Target, a DUF4327 domain-containing protein from Cyanophyceae: MSTGTLSTSQPTRYTIEVIREEARQLVEKGIISRKQPIYTLCQYIPAREWVCVECELEQCDYLLRDRIGDLLSHESWEND

Starting antibody Fv: VH: EVTLKESGPALVKPTQTLTLTCTFSGFSLTSPKAEVGWIRQPPGKALEWLANIRGSDDKYYNPSLKNRLTISKDTSKNQVVLTMTNMDPVDTATYYCARAGFSGLGVWGQGTMVTVSS VL: DIQMTQSPSSLSASVGDRVTITCLASEDIWLLLAWYQQKPGKAPKLLIYAASKLLSGVPSRFSGSGSGTDYTLTISSLQPEDFATYYCQQTYSDNLTFGGGTKVEIK

Predicted starting complex, target first:
């Protein structure tokens, strides 16, 4: 049985919200910027996991030309 | 399975307005990021991008044709409509609609030939 | 507006040849380049995205490379079914410009 940060019984680990959180942290650290393409994330996500990230982005209809800022602009802050 | 199909007149006279409809299935423009585009190809010539529309109603036009093009959608009918004014014989081309995905224009319609002639 | 200059406009080659097609962008497109194959009477078919990523089902003899403004499509050993016209497209900006195409013909 393999172990790690990902559950071995779970079919997927990357939801759109996880992807947004990863991108947010990289932006906050100054490693990437909101003006860069979303595809830039592939440099910071292990190759074995990138396939799942790409599938999730595809399911959410993101496009190659979309930017990190577009990914983060869908954040919901429900103050109420 | 995603499919797209173009419909409209095969023959248009110079100065008339061309209206093309792209009817698609397998996805919806209720998703604000989803995108459909129009591309044309004159016989024996290169592909030319015309216009894209997203589910959010954001619209993008080829700058050289912007004053002649209007793109719109009817989300409930799964349709995107392209209107091109003041047609000229040089606009004779096969017109395609295609779905944009993360990878690019992955699914294309079969195309519809539009001839502009007196 | 980003212009794409594709070269050559045509080439003649034999089965088994290595074929190289070049696209130059007028500004940095950050690897966001797609390659399409089109056969007569058919809609274009997407082969490569993000400069180097092959779509599922595309033969491994096709490869893409490049960065910045300079991009290349390579067919390592040309097959009879590869005689077609190839187009690049920048997918970086909202103005999705195609290159002028390269017709690959049998010698």
């Amino acid at each position: 049985m393999s172990t790690g940060t990902l559950s071995t019984s779970q079919p997927t680990r990357y939801t759109i919200e996880v992807i947004r959180e990863e991108a947010r942290q990289l932006v906050e650290k100054g490693i990437i910027s909101r003006k860069q393409p979303i595809y830039t994330l592939c440099q910071y996500i292990p190759a074995r996991e990138w396939v799942c990230v790409e599938c999730e982005l595809e399911q959410c209809d993101y496009l190659l030309r979309d930017r990190i800022g577009d990914l983060l602009s869908h954040e919901s802050w429900e103050n109420d | 399975e995603v499919t797209l199909k173009e419909s409209g007149p095969a023959l248009v006279k110079p100065t008339q307005t061309l209206t093309l409809t792209c009817t698609f299935s397998g996805f919806s423009l209720t998703s604000p990021k989803a995108e459909v585009g129009w591309i044309r190809q004159p016989p024996g010539k290169a592909l030319e991008w015309l216009a894209n529309i997203r589910g959010s109603d954001d619209k993008y036009y080829n700058p050289s044709l912007k004053n002649r093009l209007t793109i719109s959608k009817d989300t409930s009918k799964n349709q995107v409509v392209l209107t091109m004014t003041n047609m000229d014989p040089v606009d004779t081309a096969t017109y395609y609609c295609a779905r944009a995905g993360f990878s690019g224009l992955g699914v294309w319609g079969q195309g519809t030939m539009v001839t502009v002639s007196s | 507006d980003i212009q794409m200059t594709q070269s050559p406009s045509s080439l003649s080659a034999s089965v088994g040849d290595r074929v190289t097609i070049t696209c130059l962008a007028s500004e940095d497109i950050w690897l966001l380049l797609a390659w399409y194959q089109q056969k007569p009477g058919k809609a274009p078919k997407l082969l490569i995205y993000a400069a180097s990523k092959l779509l599922s089902g595309v033969p491994s003899r096709f490869s893409g490379s490049g960065s910045g403004t300079d991009y290349t499509l390579t067919i390592s050993s040309l097959q009879p079914e590869d005689f077609a016209t190839y187009y690049c497209q920048q997918t970086y900006s909202d103005n999705l410009t195609f290159g002028g195409g390269t017709k690959v013909e049998i010698k």

The site comprised target residues Y39, T40, E54 and L57 to C60 in helices, and Q36, P37 and D61 to R67 in loops. Antibody residues are labelled heavy or light and numbered sequentially along each chain. In the starting design, the heavy-chain loops lay mainly over target E54 to D66, while the light chain reached target Q36, P37, Y39, E54, L64, R65 and R67. All structures and binding changes were computed, not measured. Each mutant was made from and compared with the reference, the best design up to that point.

In the presence of heavy G101D, predicted binding was greatly diminished. The CDR-H3 glycine had only grazed target E58 and L63, and the mutant could not be placed reliably on the target. A carboxylate was probably unwelcome beside an acidic side chain and a hydrophobic one.

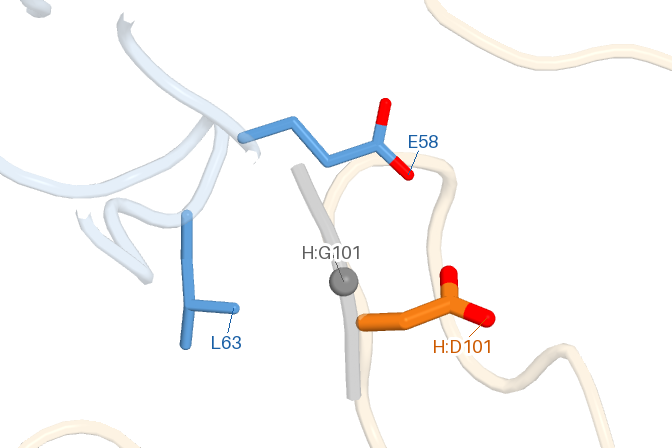
Heavy G101D near target E58 and L63, with the old side chain in gray, the new one in orange and target residues in blue. These views use one predicted model apiece and draw its polar contacts as dashes; the text counts only contacts that most of the models share.

By the model's reckoning, light Y92E gave a far weaker binder than the reference. The CDR-L3 tyrosine had rested against target P37 and R67, with a backbone hydrogen bond to R67. No dependable pose emerged for the mutant, which suggested that possible charge attraction to the arginine could not substitute for aromatic packing.

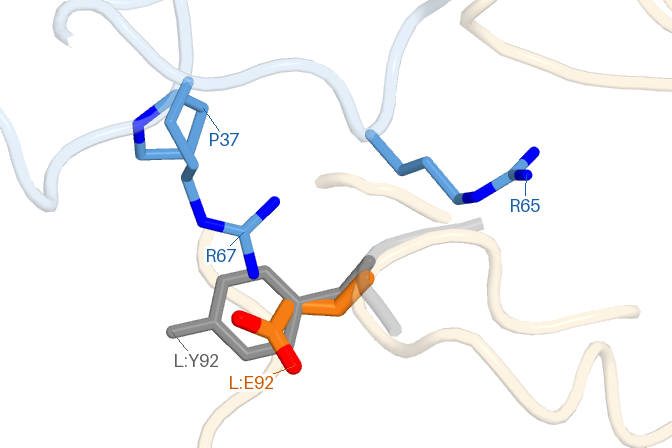
Light Y92E, overlaid on the reference pose, with target P37, R65 and R67.

The heavy S31R replacement was predicted to help binding, and this mutant became the reference. The CDR-H1 serine had hydrogen-bonded to target D61. Arginine formed a salt bridge with that residue and a hydrogen bond to the backbone of target Q59, so its charge and reach probably both contributed.

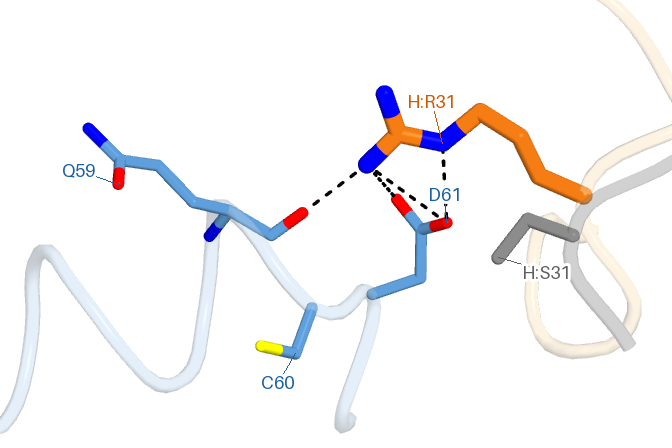
Heavy S31R with target Q59, C60 and D61.

According to the structural model, heavy F102L decreased binding. The CDR-H3 phenylalanine had contacted target Y39, E54, L57, E58, L63 and L64, with a main-chain hydrogen bond to L64. Leucine kept only the packing against target E54, L63 and L64. Contacts elsewhere were both gained and lost, with heavy E35 and R54 no longer meeting target L63. The smaller side chain apparently covered too little of this broad patch.

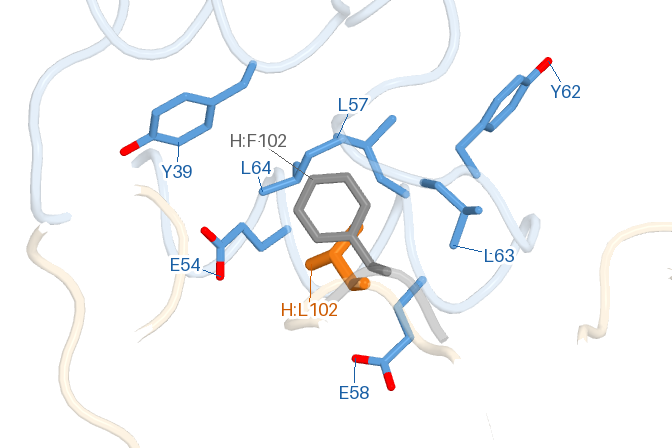
Heavy F102L with target Y39, E54, L57, E58, Y62, L63 and L64.

With light L31V present, modelled binding appeared enhanced, and the replacement was carried forward. The CDR-L1 leucine had made no persistent target contact, whereas valine lay against target Y39. The shorter, β-branched side chain may have fitted more readily beside the ring.

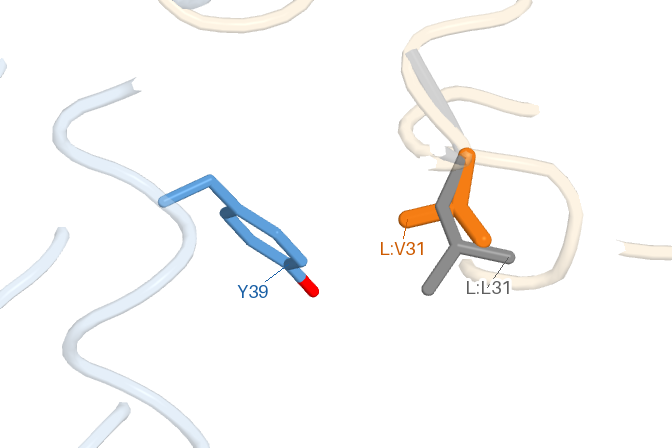
Light L31V with target Y39.

The heavy K33P mutant was, by the model's estimate, a weaker binder than the reference. The CDR-H1 lysine had lain along target D61 and Y62, but proline only brushed target D61 and L63. Heavy R31 also lost its bonds to target Q59 and D61, and a main-chain hydrogen bond between light T91 and target R65 disappeared. Proline restricts the backbone and may have distorted the loop, besides removing the lysine's packing.

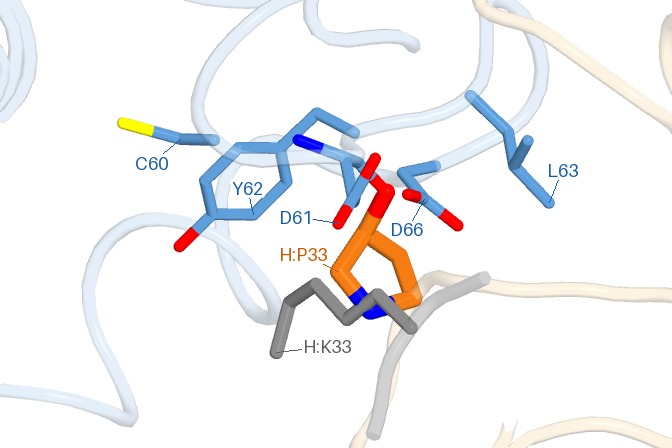
Heavy K33P with target C60, D61, Y62, L63 and D66.

The heavy R31S reversion hurt predicted binding. Serine regained its hydrogen bond to target D61 but gave up the salt bridge and the bond to the target Q59 backbone. The light T91 bond to target R65 was lost as well. The preference for arginine thus held alongside light V31.

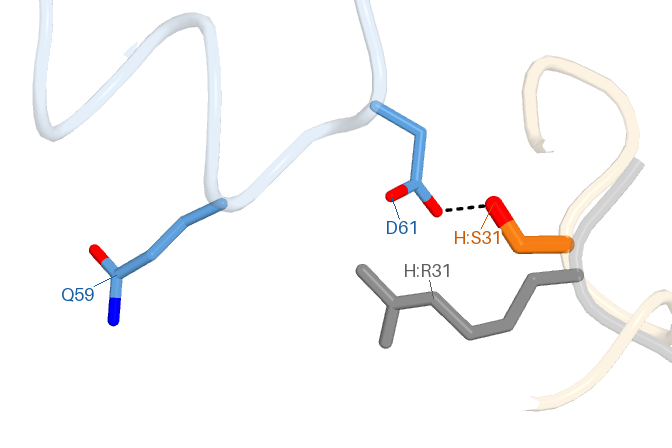
Heavy R31S with target Q59 and D61.

In the structural model, heavy G104A sharply decreased binding. Neither residue at this CDR-H3 position contacted the target consistently. Heavy R31 gained packing against target D61, but the main-chain hydrogen bonds from heavy F102 to target L64 and from light T91 to target R65 were lost. The effect was presumably indirect, since glycine permits backbone angles and tight spacing that alanine disfavors.

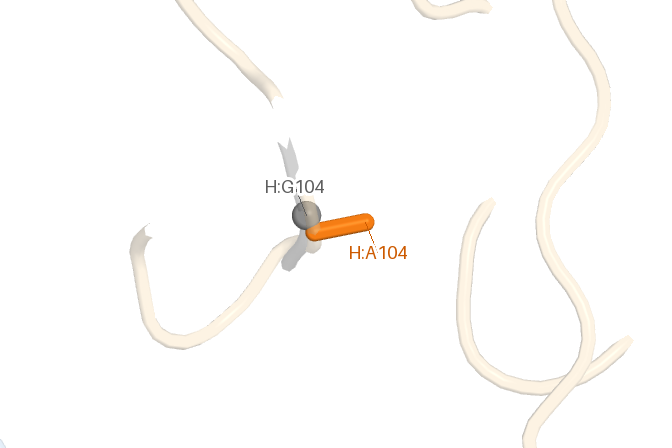
Heavy G104A, with no target residue near enough to be drawn.

In the presence of heavy R31Y, computed binding fell steeply. Arginine had engaged target Q59 and D61, and the mutant yielded no reliable bound arrangement. Because serine also lacked the charge yet cost less, the bulky ring may have imposed an additional penalty.

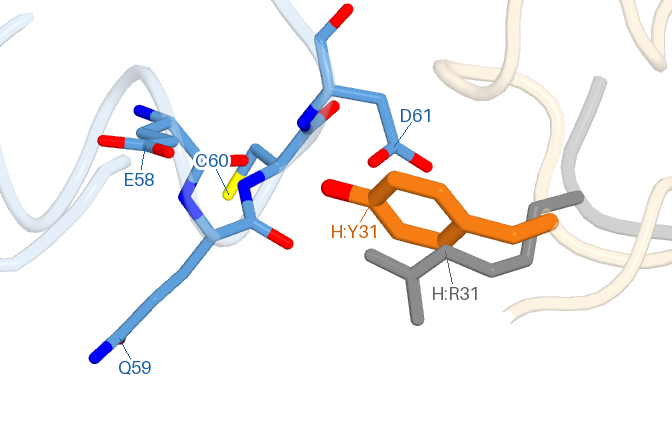
Heavy R31Y, overlaid on the reference pose, with target E58, Q59, C60 and D61.

By the model's reckoning, the light L32I mutant bound more weakly than the reference. At this CDR-L1 position, either isomer sat against target P37, Y39 and L64, so the direct contacts did not explain the result. Loss of the light T91 bond to target R65 hinted that the altered branching had shifted neighboring structure.

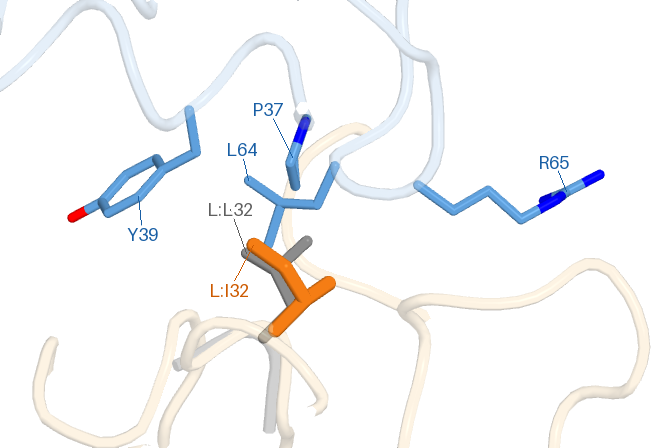
Light L32I with target P37, Y39, L64 and R65.

The light D94A replacement was about neutral for predicted binding and was not retained. The CDR-L3 aspartate had formed a salt bridge with target R65. Alanine packed against that arginine instead, and heavy A100 gained contact with target L63. Either the new packing offset the loss, or the salt bridge had contributed little.

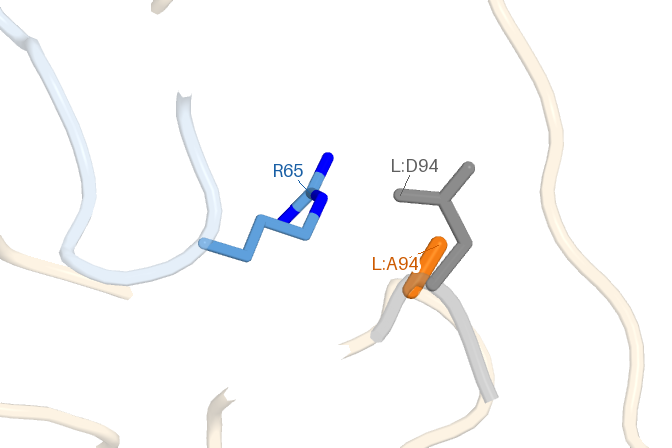
Light D94A with target R65.

According to the model, heavy N52E greatly decreased binding. The CDR-H2 asparagine had made only marginal contact with target R65, and the mutant's placement was uncertain. Although glutamate might have been expected to suit an arginine, heavy E35 and light D94 already paired with target R65. A further, longer acid may have crowded this group.

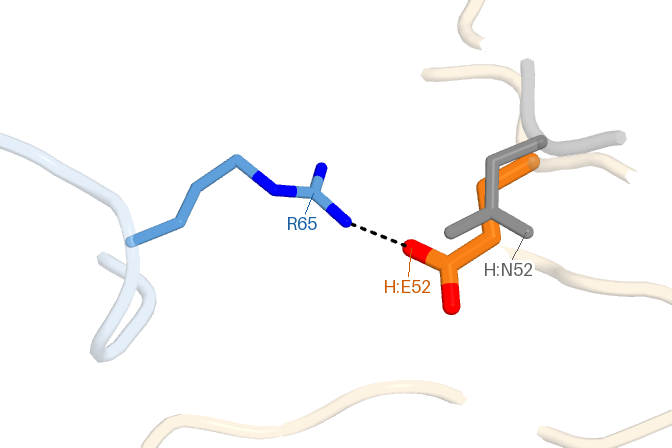
Heavy N52E with target R65.

With heavy G101L present, predicted binding appeared enhanced, and this mutant became the reference. Glycine had skimmed target L63, and leucine made only glancing contact with target E58 and L63, while the adjacent heavy A100 gained packing against target L63. The benefit may therefore have come from better seating of CDR-H3. The contrast with aspartate suggested that charge, rather than size, had been the earlier difficulty.

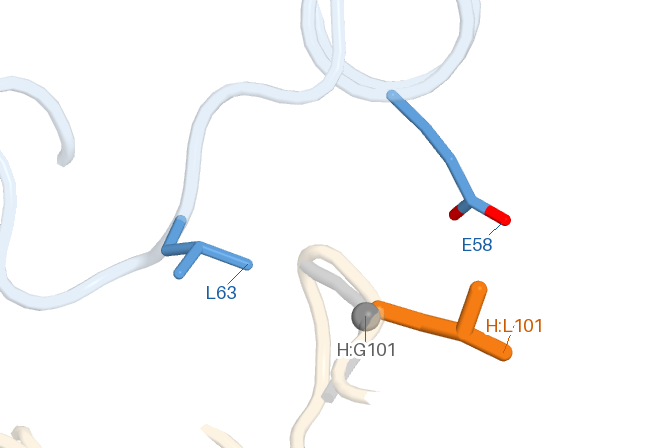
Heavy G101L with target E58 and L63.

The model rated the heavy R99L mutant a weaker binder than the reference. The CDR-H3 arginine had formed a salt bridge with target D61, whereas leucine found no lasting partner on the target. As at heavy position 31, positive charge near this aspartate seemed to be favored.

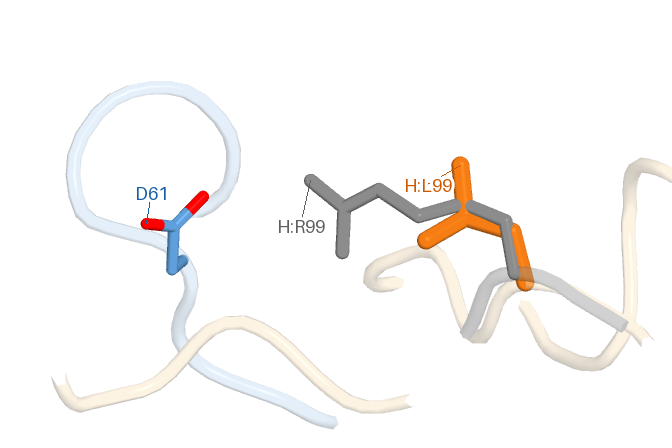
Heavy R99L with target D61.

The heavy F102M replacement hurt computed binding. Methionine preserved packing against target E54, L57, E58, L63 and L64, but lost the contact with target Y39 and the main-chain bond to target L64. Heavy A100 parted from target L63, and the hydrogen bonds from heavy R54 and light T91 to the target backbone also disappeared. As with leucine, hydrophobicity without a flat, rigid ring appeared insufficient.

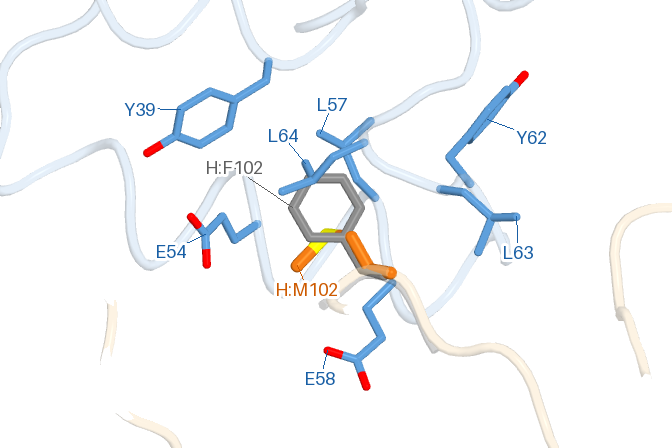
Heavy F102M with target Y39, E54, L57, E58, Y62, L63 and L64.

According to the structural model, light Y92R decreased binding. The tyrosine's packing against target P37 and R67 and its backbone hydrogen bond gave way to a faint contact with target R65. Side chains of either charge had thus fared worse here, which pointed to loss of the ring as the shared cause.

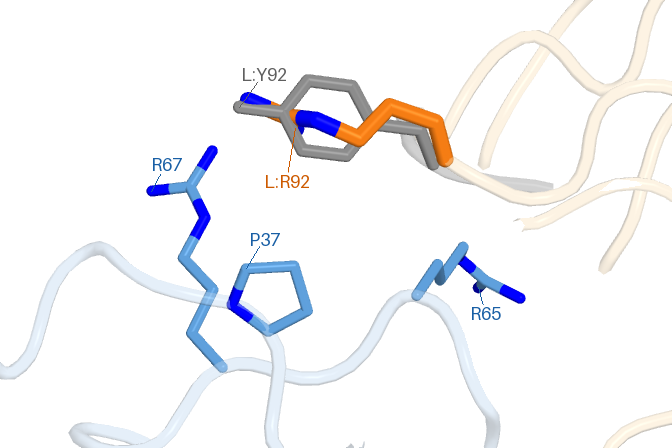
Light Y92R with target P37, R65 and R67.

The best design of the series carried heavy S31R/G101L and light L31V. It was predicted to bind far better than the starting design, and its interface was modelled with confidence.

Final antibody Fv: VH: EVTLKESGPALVKPTQTLTLTCTFSGFSLTRPKAEVGWIRQPPGKALEWLANIRGSDDKYYNPSLKNRLTISKDTSKNQVVLTMTNMDPVDTATYYCARALFSGLGVWGQGTMVTVSS VL: DIQMTQSPSSLSASVGDRVTITCLASEDIWVLLAWYQQKPGKAPKLLIYAASKLLSGVPSRFSGSGSGTDYTLTISSLQPEDFATYYCQQTYSDNLTFGGGTKVEIK

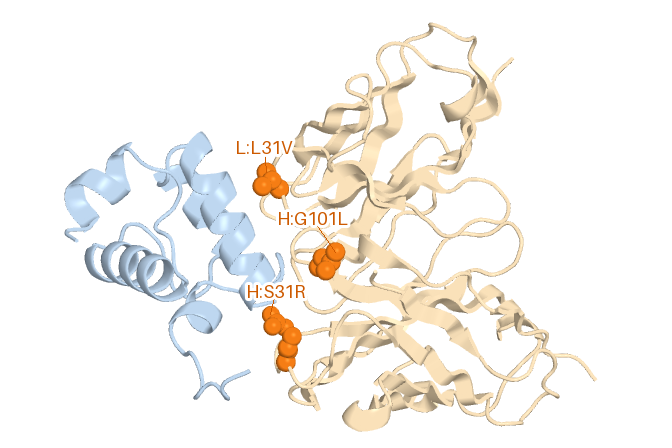
The whole final complex, with the target in pale blue, the antibody in pale orange and side chains differing from the start as orange spheres.

Overall, the predictions favored aromatic packing combined with positive charge around target D61. Phenylalanine was preferred at heavy 102, spanning target Y39, the E54 to E58 stretch, L63 and L64, and tyrosine at light 92, against target P37 and R67. Target D61 was best served by arginines at heavy 31 and 99, with lysine at heavy 33 alongside. Near target Y39, aliphatic shape mattered, with valine favored at light 31 and leucine at light 32. Within CDR-H3, leucine was preferred at heavy 101 and glycine at heavy 104, although neither made much direct contact. Light 94 accepted aspartate or alanine.

The predictions disfavored acids at heavy 52 and 101, either charge at light 92, proline at heavy 33 and alanine at heavy 104. They also weighed against uncharged substitutes for the arginines at heavy 31 and 99, particularly tyrosine at heavy 31, and against non-aromatic substitutes for heavy F102.